Side-chain recognition between a minibinder and a DUF4375 protein

The target is a DUF4375 domain-containing protein from Eubacteriales, and the sequence used here may be a single domain of it.

Target sequence: MEIIRREKMNFIEEALNNCHNGEDFVAAMTDIYNHFEIREILDDYHDWIRNIITIIDYDTDLQMEGLDFKSYDSQIKALKNIGLFEEAEALSLLNENSSDKDIERCYQKLALNNNYDEFWNRVYLYAERNLKGL

Starting minibinder, 65 residues: PSKLERKLEFGLEFTKTPEVFLEFLAYWVDDPDEEEIELIKEYIKAYGDVDVDEAIEELRRLMAQ

Predicted starting complex, target first:
Amino acid sequence: MEIIRREKMNFIEEALNNCHNGEDFVAAMTDIYNHFEIREILDDYHDWIRNIITIIDYDTDLQMEGLDFKSYDSQIKALKNIGLFEEAEALSLLNENSSDKDIERCYQKLALNNNYDEFWNRVYLYAERNLKGL
Amino acid sequence: PSKLERKLEFGLEFTKTPEVFLEFLAYWVDDPDEEEIELIKEYIKAYGDVDVDEAIEELRRLMAQ
């Protein structure tokens, strides 16, 4: 009887084993764009991992489409958990009655408005703390 | 660049295979029209060795689920 090979660990599991700092872990999570099947099982992973993937998608959406009138509940929760409170507050003020100027002002306050490096450094710190607390 | 062009450029940069490129597009592109489909075909050709008609058929399947 031949030994059946196990399926390869997915990119999240590999990153949990191999990444030694938050920046490397966050960079590894961008591999979600090469493994769309993993989105169906994200609930099996800790909330902090889902929060990081949510922020990656949020940034991608902003870069590709800008702000839109839609629910940002998961993004706001992720921003708050990470400690990006100004961004969470700005996003939470948008609604269907917001003017184009309100939307532009909010966009200017979000990840692309201030020091973009400071935004991502906060995300890296969040990831690093959680990596070390496992 | 249009919203679609930004998505296509992003997909080319961050996906490794034509199969995952189509999944990326199905996730981010909403109901492409005929002109948009023609542009998507041009980007699919960048991967080489891809049957473009089969790829569009697969894209439509992914978008329908």

The site is mostly helical. The target's Tyr33, Phe36, Thr60 and Met64 offer surface for packing, Asn34 offers hydrogen bonds, and Asp31, Glu37, Arg39, Asp57, Asp61 and Glu65 supply charge. The binder meets it with its first two helices and the loop between them.

All structures and effects described here are a model's predictions, plausible but untested by experiment. Each step makes substitutions in the template, the best binder so far, and the contact partners named are the target's residues.

The first step is Arg6Trp/Lys16Tyr/Glu23Tyr. Arg6, in helix 1, lies against Met64 and hydrogen-bonds to its backbone, loop residue Lys16 engages Asp31 and Asn34, and Glu23, in helix 2, rests on Phe36. Should the binder carry these substitutions, its predicted affinity falls sharply. No reliable pose emerges, so the loss of polar contacts is only a possible cause.

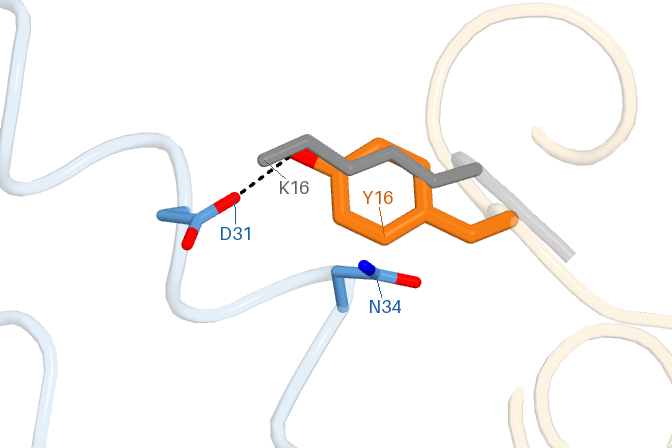
Lys16Tyr beside target Asp31 and Asn34, with the old side chain gray, the new one orange and target residues blue. Each close-up shows one of several predicted models, with close polar atoms joined by dashes; the text counts only contacts that most of the models share.

Phe10Pro/Lys16Ile/Phe24Tyr changes the same lysine, along with Phe10, which touches Thr60 and Met64, and Phe24, which touches Tyr33, Phe36 and Met64. Against the template, the variant is computed to be far worse. Its placement is uncertain, though proline may disrupt helix 1, and the added hydroxyl may sit poorly among nonpolar neighbours.

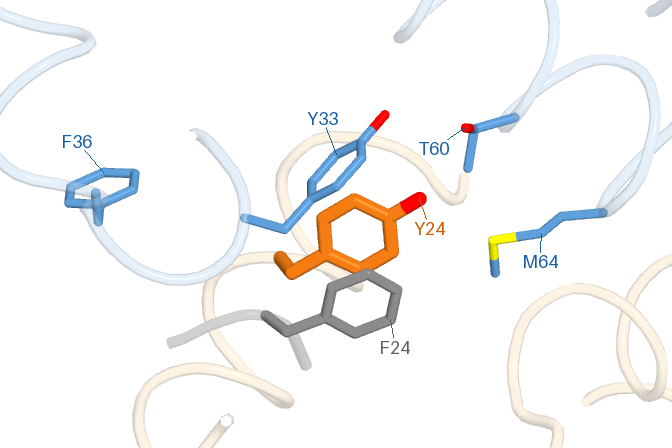
Phe24Tyr with target Tyr33, Phe36, Thr60 and Met64.

Val20Gly/Glu23Lys alters helix 2, where Val20 meets Asn34 and Glu23 lies near the similarly charged Glu37. For this pair, predicted binding is lower. The model settles on no clear complex. Reversing the charge might relieve repulsion, but glycine removes packing surface and tends to loosen helices.

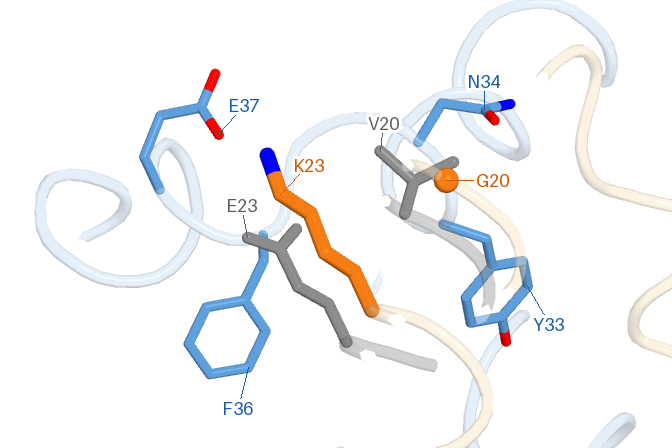
Val20Gly/Glu23Lys with target Tyr33, Asn34, Phe36 and Glu37.

Lys7Ile/Glu23Asp shortens the acid resting on Phe36 and replaces a helix 1 lysine that lies along Met64 and forms a salt bridge with Glu65. With these changes, modelled binding goes down steeply. There is no dependable pose to inspect, but isoleucine cannot form the ion pair, which may contribute.

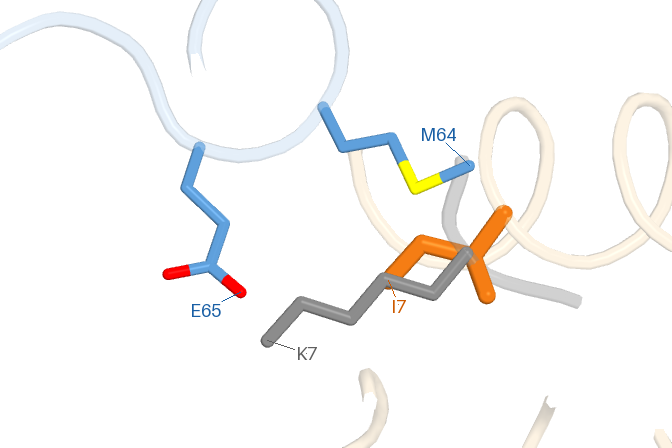
Lys7Ile with target Met64 and Glu65.

Tyr27Phe/Trp28Phe changes neighbouring aromatics in helix 2. Tyr27 contacts Phe36 and Arg39, hydrogen-bonding to the latter, while Trp28 spans Tyr33, Asp57, Thr60, Asp61 and Met64. The predicted outcome, relative to the template, is a gain, and both substitutions are carried forward. Phe27 keeps the packing without the hydrogen bond, and Phe28 concentrates on Tyr33, Thr60 and Met64. Compact nonpolar rings seem to suit this surface, though neither substitution can be credited alone.

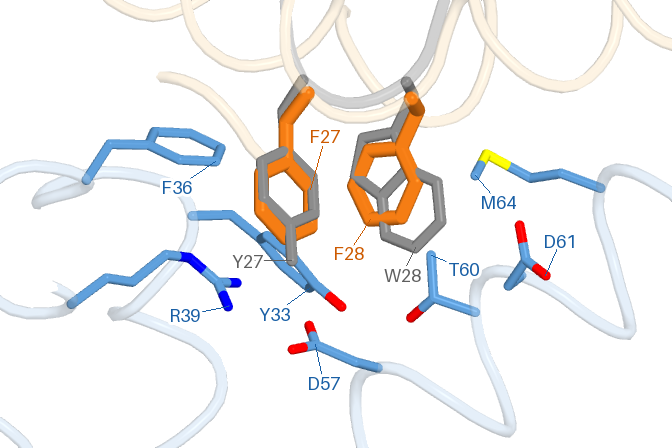
Tyr27Phe/Trp28Phe with target Tyr33, Phe36, Arg39, Asp57, Thr60, Asp61 and Met64.

Phe10Arg/Glu23His/Phe28Ile replaces that new ring at 28, the glutamate on Phe36, and Phe10, which now touches Thr60, Gln63 and Met64. Should the binder carry all three, its affinity is expected to drop greatly. No convincing arrangement is found, perhaps because aromatic cover is stripped from the target's Met64.

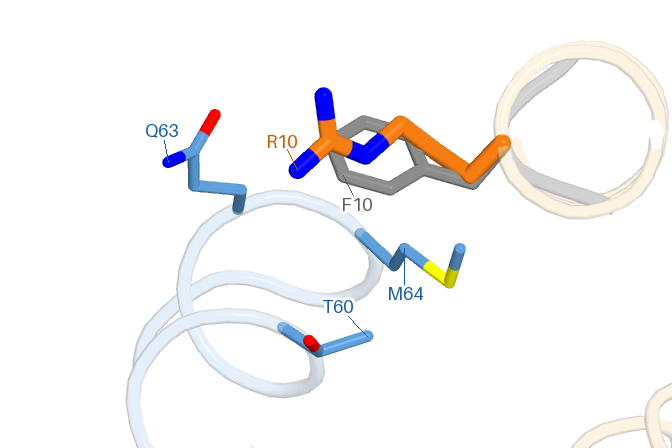
Phe10Arg with target Thr60, Gln63 and Met64.

Gly11Ala adds a methyl group at a helix 1 position with no consistent target contact. Compared with the template, it is predicted to be about equivalent, and it is not retained. Ala11 also stays off the target, which probably explains the indifference, although the binder's Lys16 loses its salt bridge to Asp31.

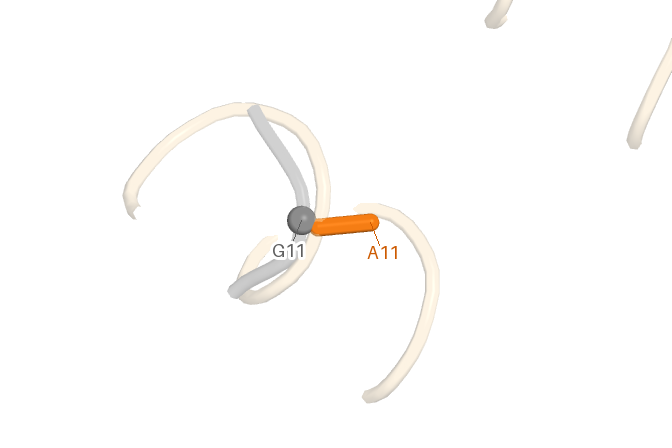
Gly11Ala, with no target residue near enough to draw.

Val20Pro changes a residue early in helix 2 that now touches Asn34 and Phe36. For this substitution, predicted binding is higher, and the variant becomes the template. Pro20 rests on Asn34 alone, while contact with the target's Thr60 passes from the binder's Phe10 to its Phe24. Proline is often tolerated in a helix's first turn, and its rigidity may help position the helix.

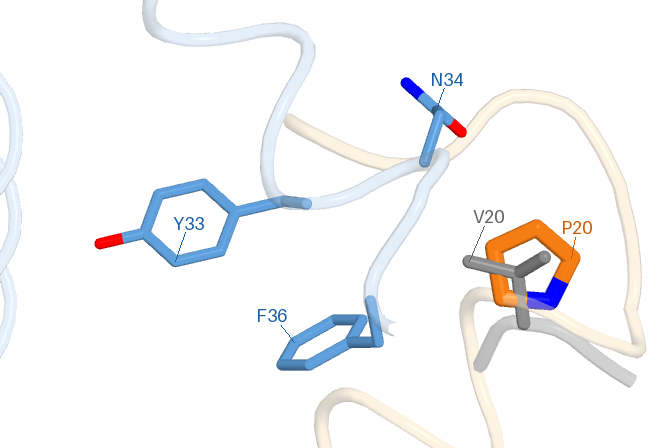
Val20Pro with target Tyr33, Asn34 and Phe36.

Lys7Trp/Thr15Leu/Phe24Val replaces the lysine paired with Glu65, a loop threonine grazing Tyr33 and Asn34, and the ring lying among Tyr33, Phe36, Thr60 and Met64. Here computed binding goes down heavily. The binder cannot be placed with confidence, and losing both a salt bridge and a central ring is a plausible reason.

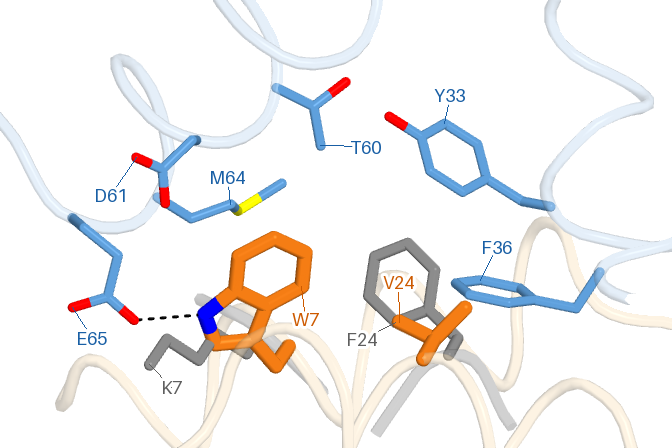
Lys7Trp/Phe24Val with target Tyr33, Phe36, Thr60, Asp61, Met64 and Glu65.

In Phe14Arg/Pro18Val/Ala46Gly, only Phe14, at the end of helix 1, has steady partners: it touches Tyr33, and its backbone hydrogen-bonds to Asn34. The modelled outcome against the template is a gain, and all three are kept. Arg14 preserves those contacts and adds a hydrogen bond to Thr60, while the binder's Thr15 settles onto Tyr33 and its Lys16 loses the bridge to Asp31. Arginine's long stem and polar tip may suit this spot, but Val18 in helix 2 and Gly46 in helix 3 could act indirectly.

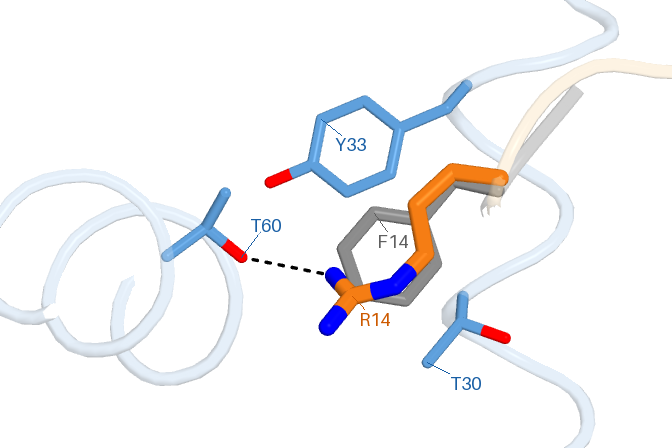
Phe14Arg with target Thr30, Tyr33 and Thr60.

Thr15Lys/Glu23Tyr enlarges the residues lying against Tyr33 and Phe36, respectively. Should the binder carry this pair, its predicted affinity falls a long way. Crowding is conceivable, but without a trustworthy pose the contacts offer no explanation.

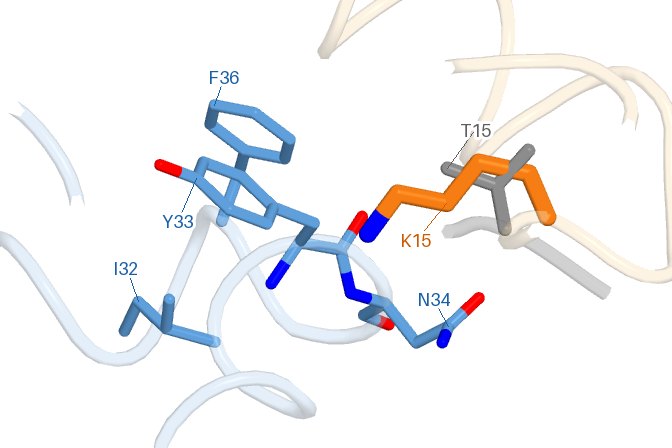
Thr15Lys, laid onto the template's pose, with target Ile32, Tyr33, Asn34 and Phe36.

Arg14Leu/Glu23Ile/Phe27Leu puts aliphatic groups where Arg14 reaches Tyr33 and Thr60, Glu23 meets Phe36, and Phe27 meets Phe36 and Arg39. Set against the template, it is predicted to be worse. Leu14 cannot hydrogen-bond to Thr60, Leu27 misses Arg39, and the binder's Phe24 and Phe28 leave Thr60. These losses apparently outweigh relief of the repulsion near the target's Glu37 and a restored bridge to its Asp31.

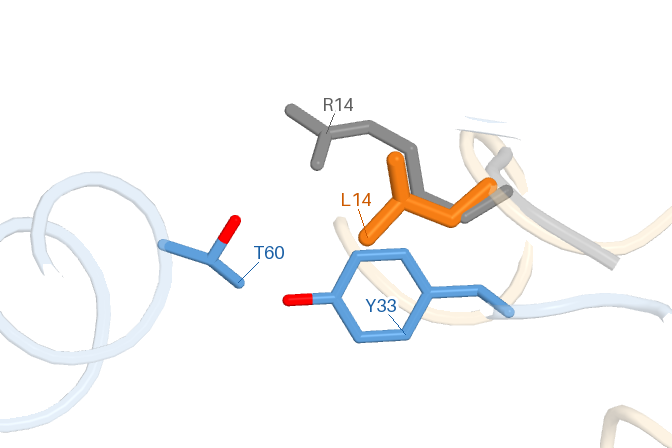
Arg14Leu with target Tyr33 and Thr60.

Pro1Met changes the binder's amino terminus, which has no lasting contact with the target. For this substitution, expected binding is roughly steady, and the template stands. Met1 finds no partner either, so the position probably matters little to recognition.

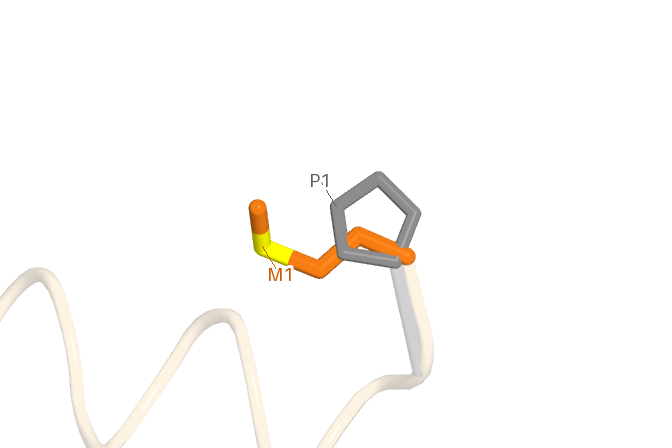
Pro1Met, with no target residue close enough to show.

Arg6Asn/Thr15Tyr/Phe28Lys alters Arg6 on Met64, Thr15 on Tyr33, and Phe28, now against Tyr33, Thr60, Asp61 and Met64. With this set, predicted binding goes down sharply. Yet new contacts form: Asn6 and Tyr15 hydrogen-bond to the target's backbone, and Lys28 pairs with Asp61. They seem not to repay the missing ring and the hydrogen bonds to Asn34 and Thr60 that the binder's Arg14 gives up.

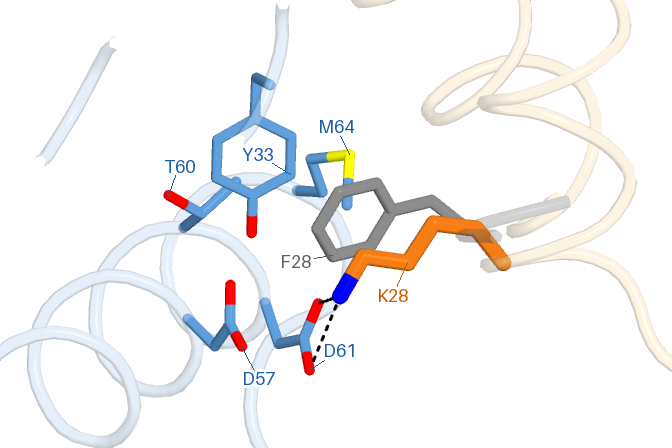
Phe28Lys with target Tyr33, Asp57, Thr60, Asp61 and Met64.

Phe27Trp/Phe28Val enlarges the ring on Phe36 and Arg39 and shrinks its neighbour on Tyr33, Thr60, Asp61 and Met64. The computed outcome relative to the template is a loss. Trp27 extends to Tyr33 and Asp57, but Val28 retains only Met64, suggesting that bulk at 27 cannot replace a ring at 28.

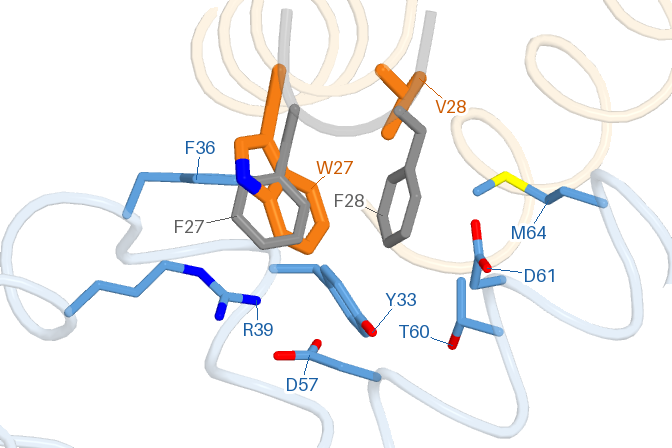
Phe27Trp/Phe28Val with target Tyr33, Phe36, Arg39, Asp57, Thr60, Asp61 and Met64.

Glu23Ile/Phe27Ser changes two residues bordering Phe36, the second also touching Arg39. Should the binder carry both, its affinity is expected to fall steeply. Ile23 still meets Phe36, but Ser27 holds no steady contact, and the binder's Phe24 and Phe28 lose Phe36 and Tyr33, respectively. The ring at 27 may help seat the whole aromatic cluster.

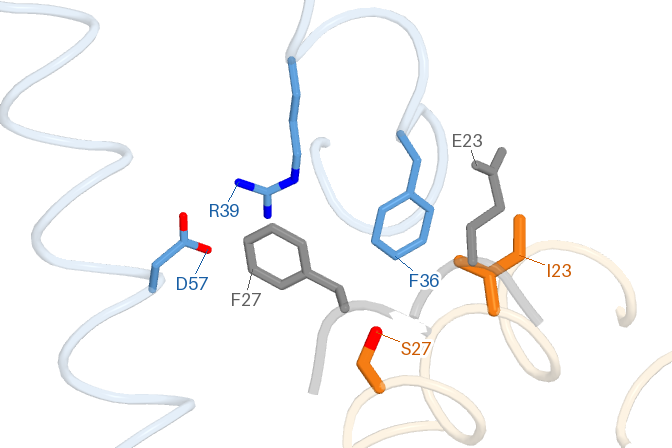
Glu23Ile/Phe27Ser with target Phe36, Arg39 and Asp57.

Thr15Phe/Phe28His replaces the threonine on Tyr33 and the ring on Tyr33, Thr60, Asp61 and Met64. Beside the template, the variant is modelled as far worse. Its pose is unresolved. Histidine may be too polar for this patch, or phenylalanine too large for the loop position.

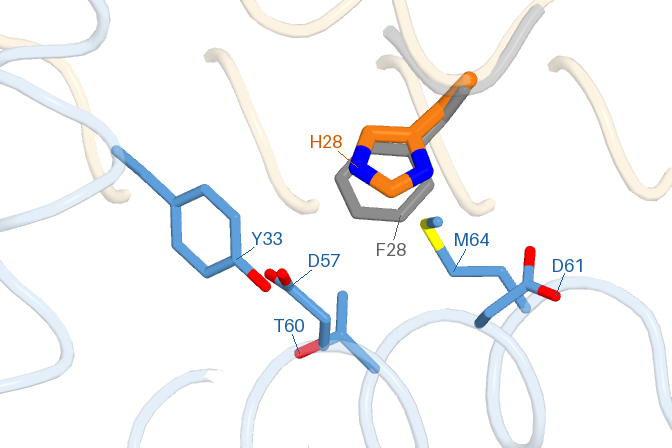
Phe28His, laid onto the template's pose, with target Tyr33, Asp57, Thr60, Asp61 and Met64.

Pro20Gly removes the ring resting on Asn34. For this lone substitution, predicted binding is much lower. Gly20 only brushes the target's Phe36. The preference for proline over both valine and glycine suggests that backbone restraint, along with packing, matters here.

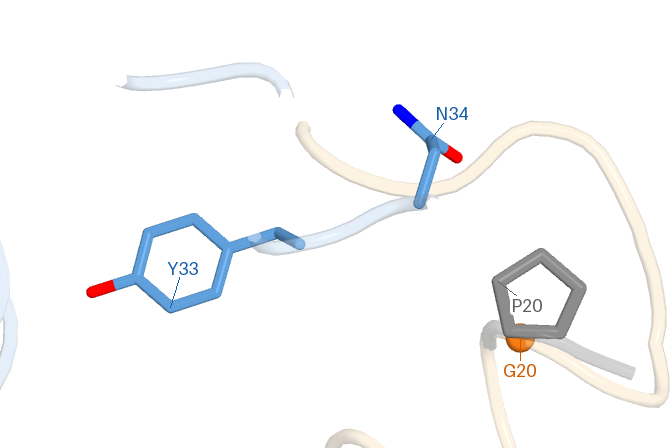
Pro20Gly with target Tyr33 and Asn34.

The best design carries Phe14Arg/Pro18Val/Val20Pro/Tyr27Phe/Trp28Phe/Ala46Gly. It is predicted to bind far better than the starting design, with a confidently modelled interface.

Final sequence: PSKLERKLEFGLERTKTVEPFLEFLAFFVDDPDEEEIELIKEYIKGYGDVDVDEAIEELRRLMAQ

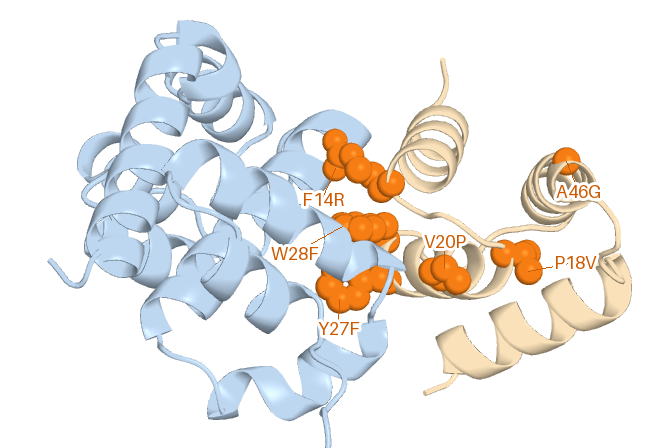
The final complex, with the target pale blue, the binder pale orange and side chains that differ from the start as orange spheres.

The predictions favor a binder that covers the target's Tyr33, Phe36, Thr60 and Met64 with phenylalanines at positions 10, 24, 27 and 28, and sets a rigid proline at 20 against Asn34. Around this core, the favored binder has Lys7 paired with Glu65, Arg14 reaching Thr60, a small Thr15 on Tyr33, and backbone hydrogen bonds from positions 14 and 16 to Asn34. Of the retained substitutions, only Val20Pro is shown to improve predicted binding on its own.

The predictions disfavor glycine at binder position 20. Less certainly, because the changes come in groups, they also disfavor aliphatic or polar replacements for the core rings and larger residues at 15. Every variant that replaces the binder's Glu23 fares worse despite its closeness to the target's Glu37, though it is never changed alone. Overall, the model prefers intact aromatic packing on a well-restrained helix to polar contacts gained at its expense.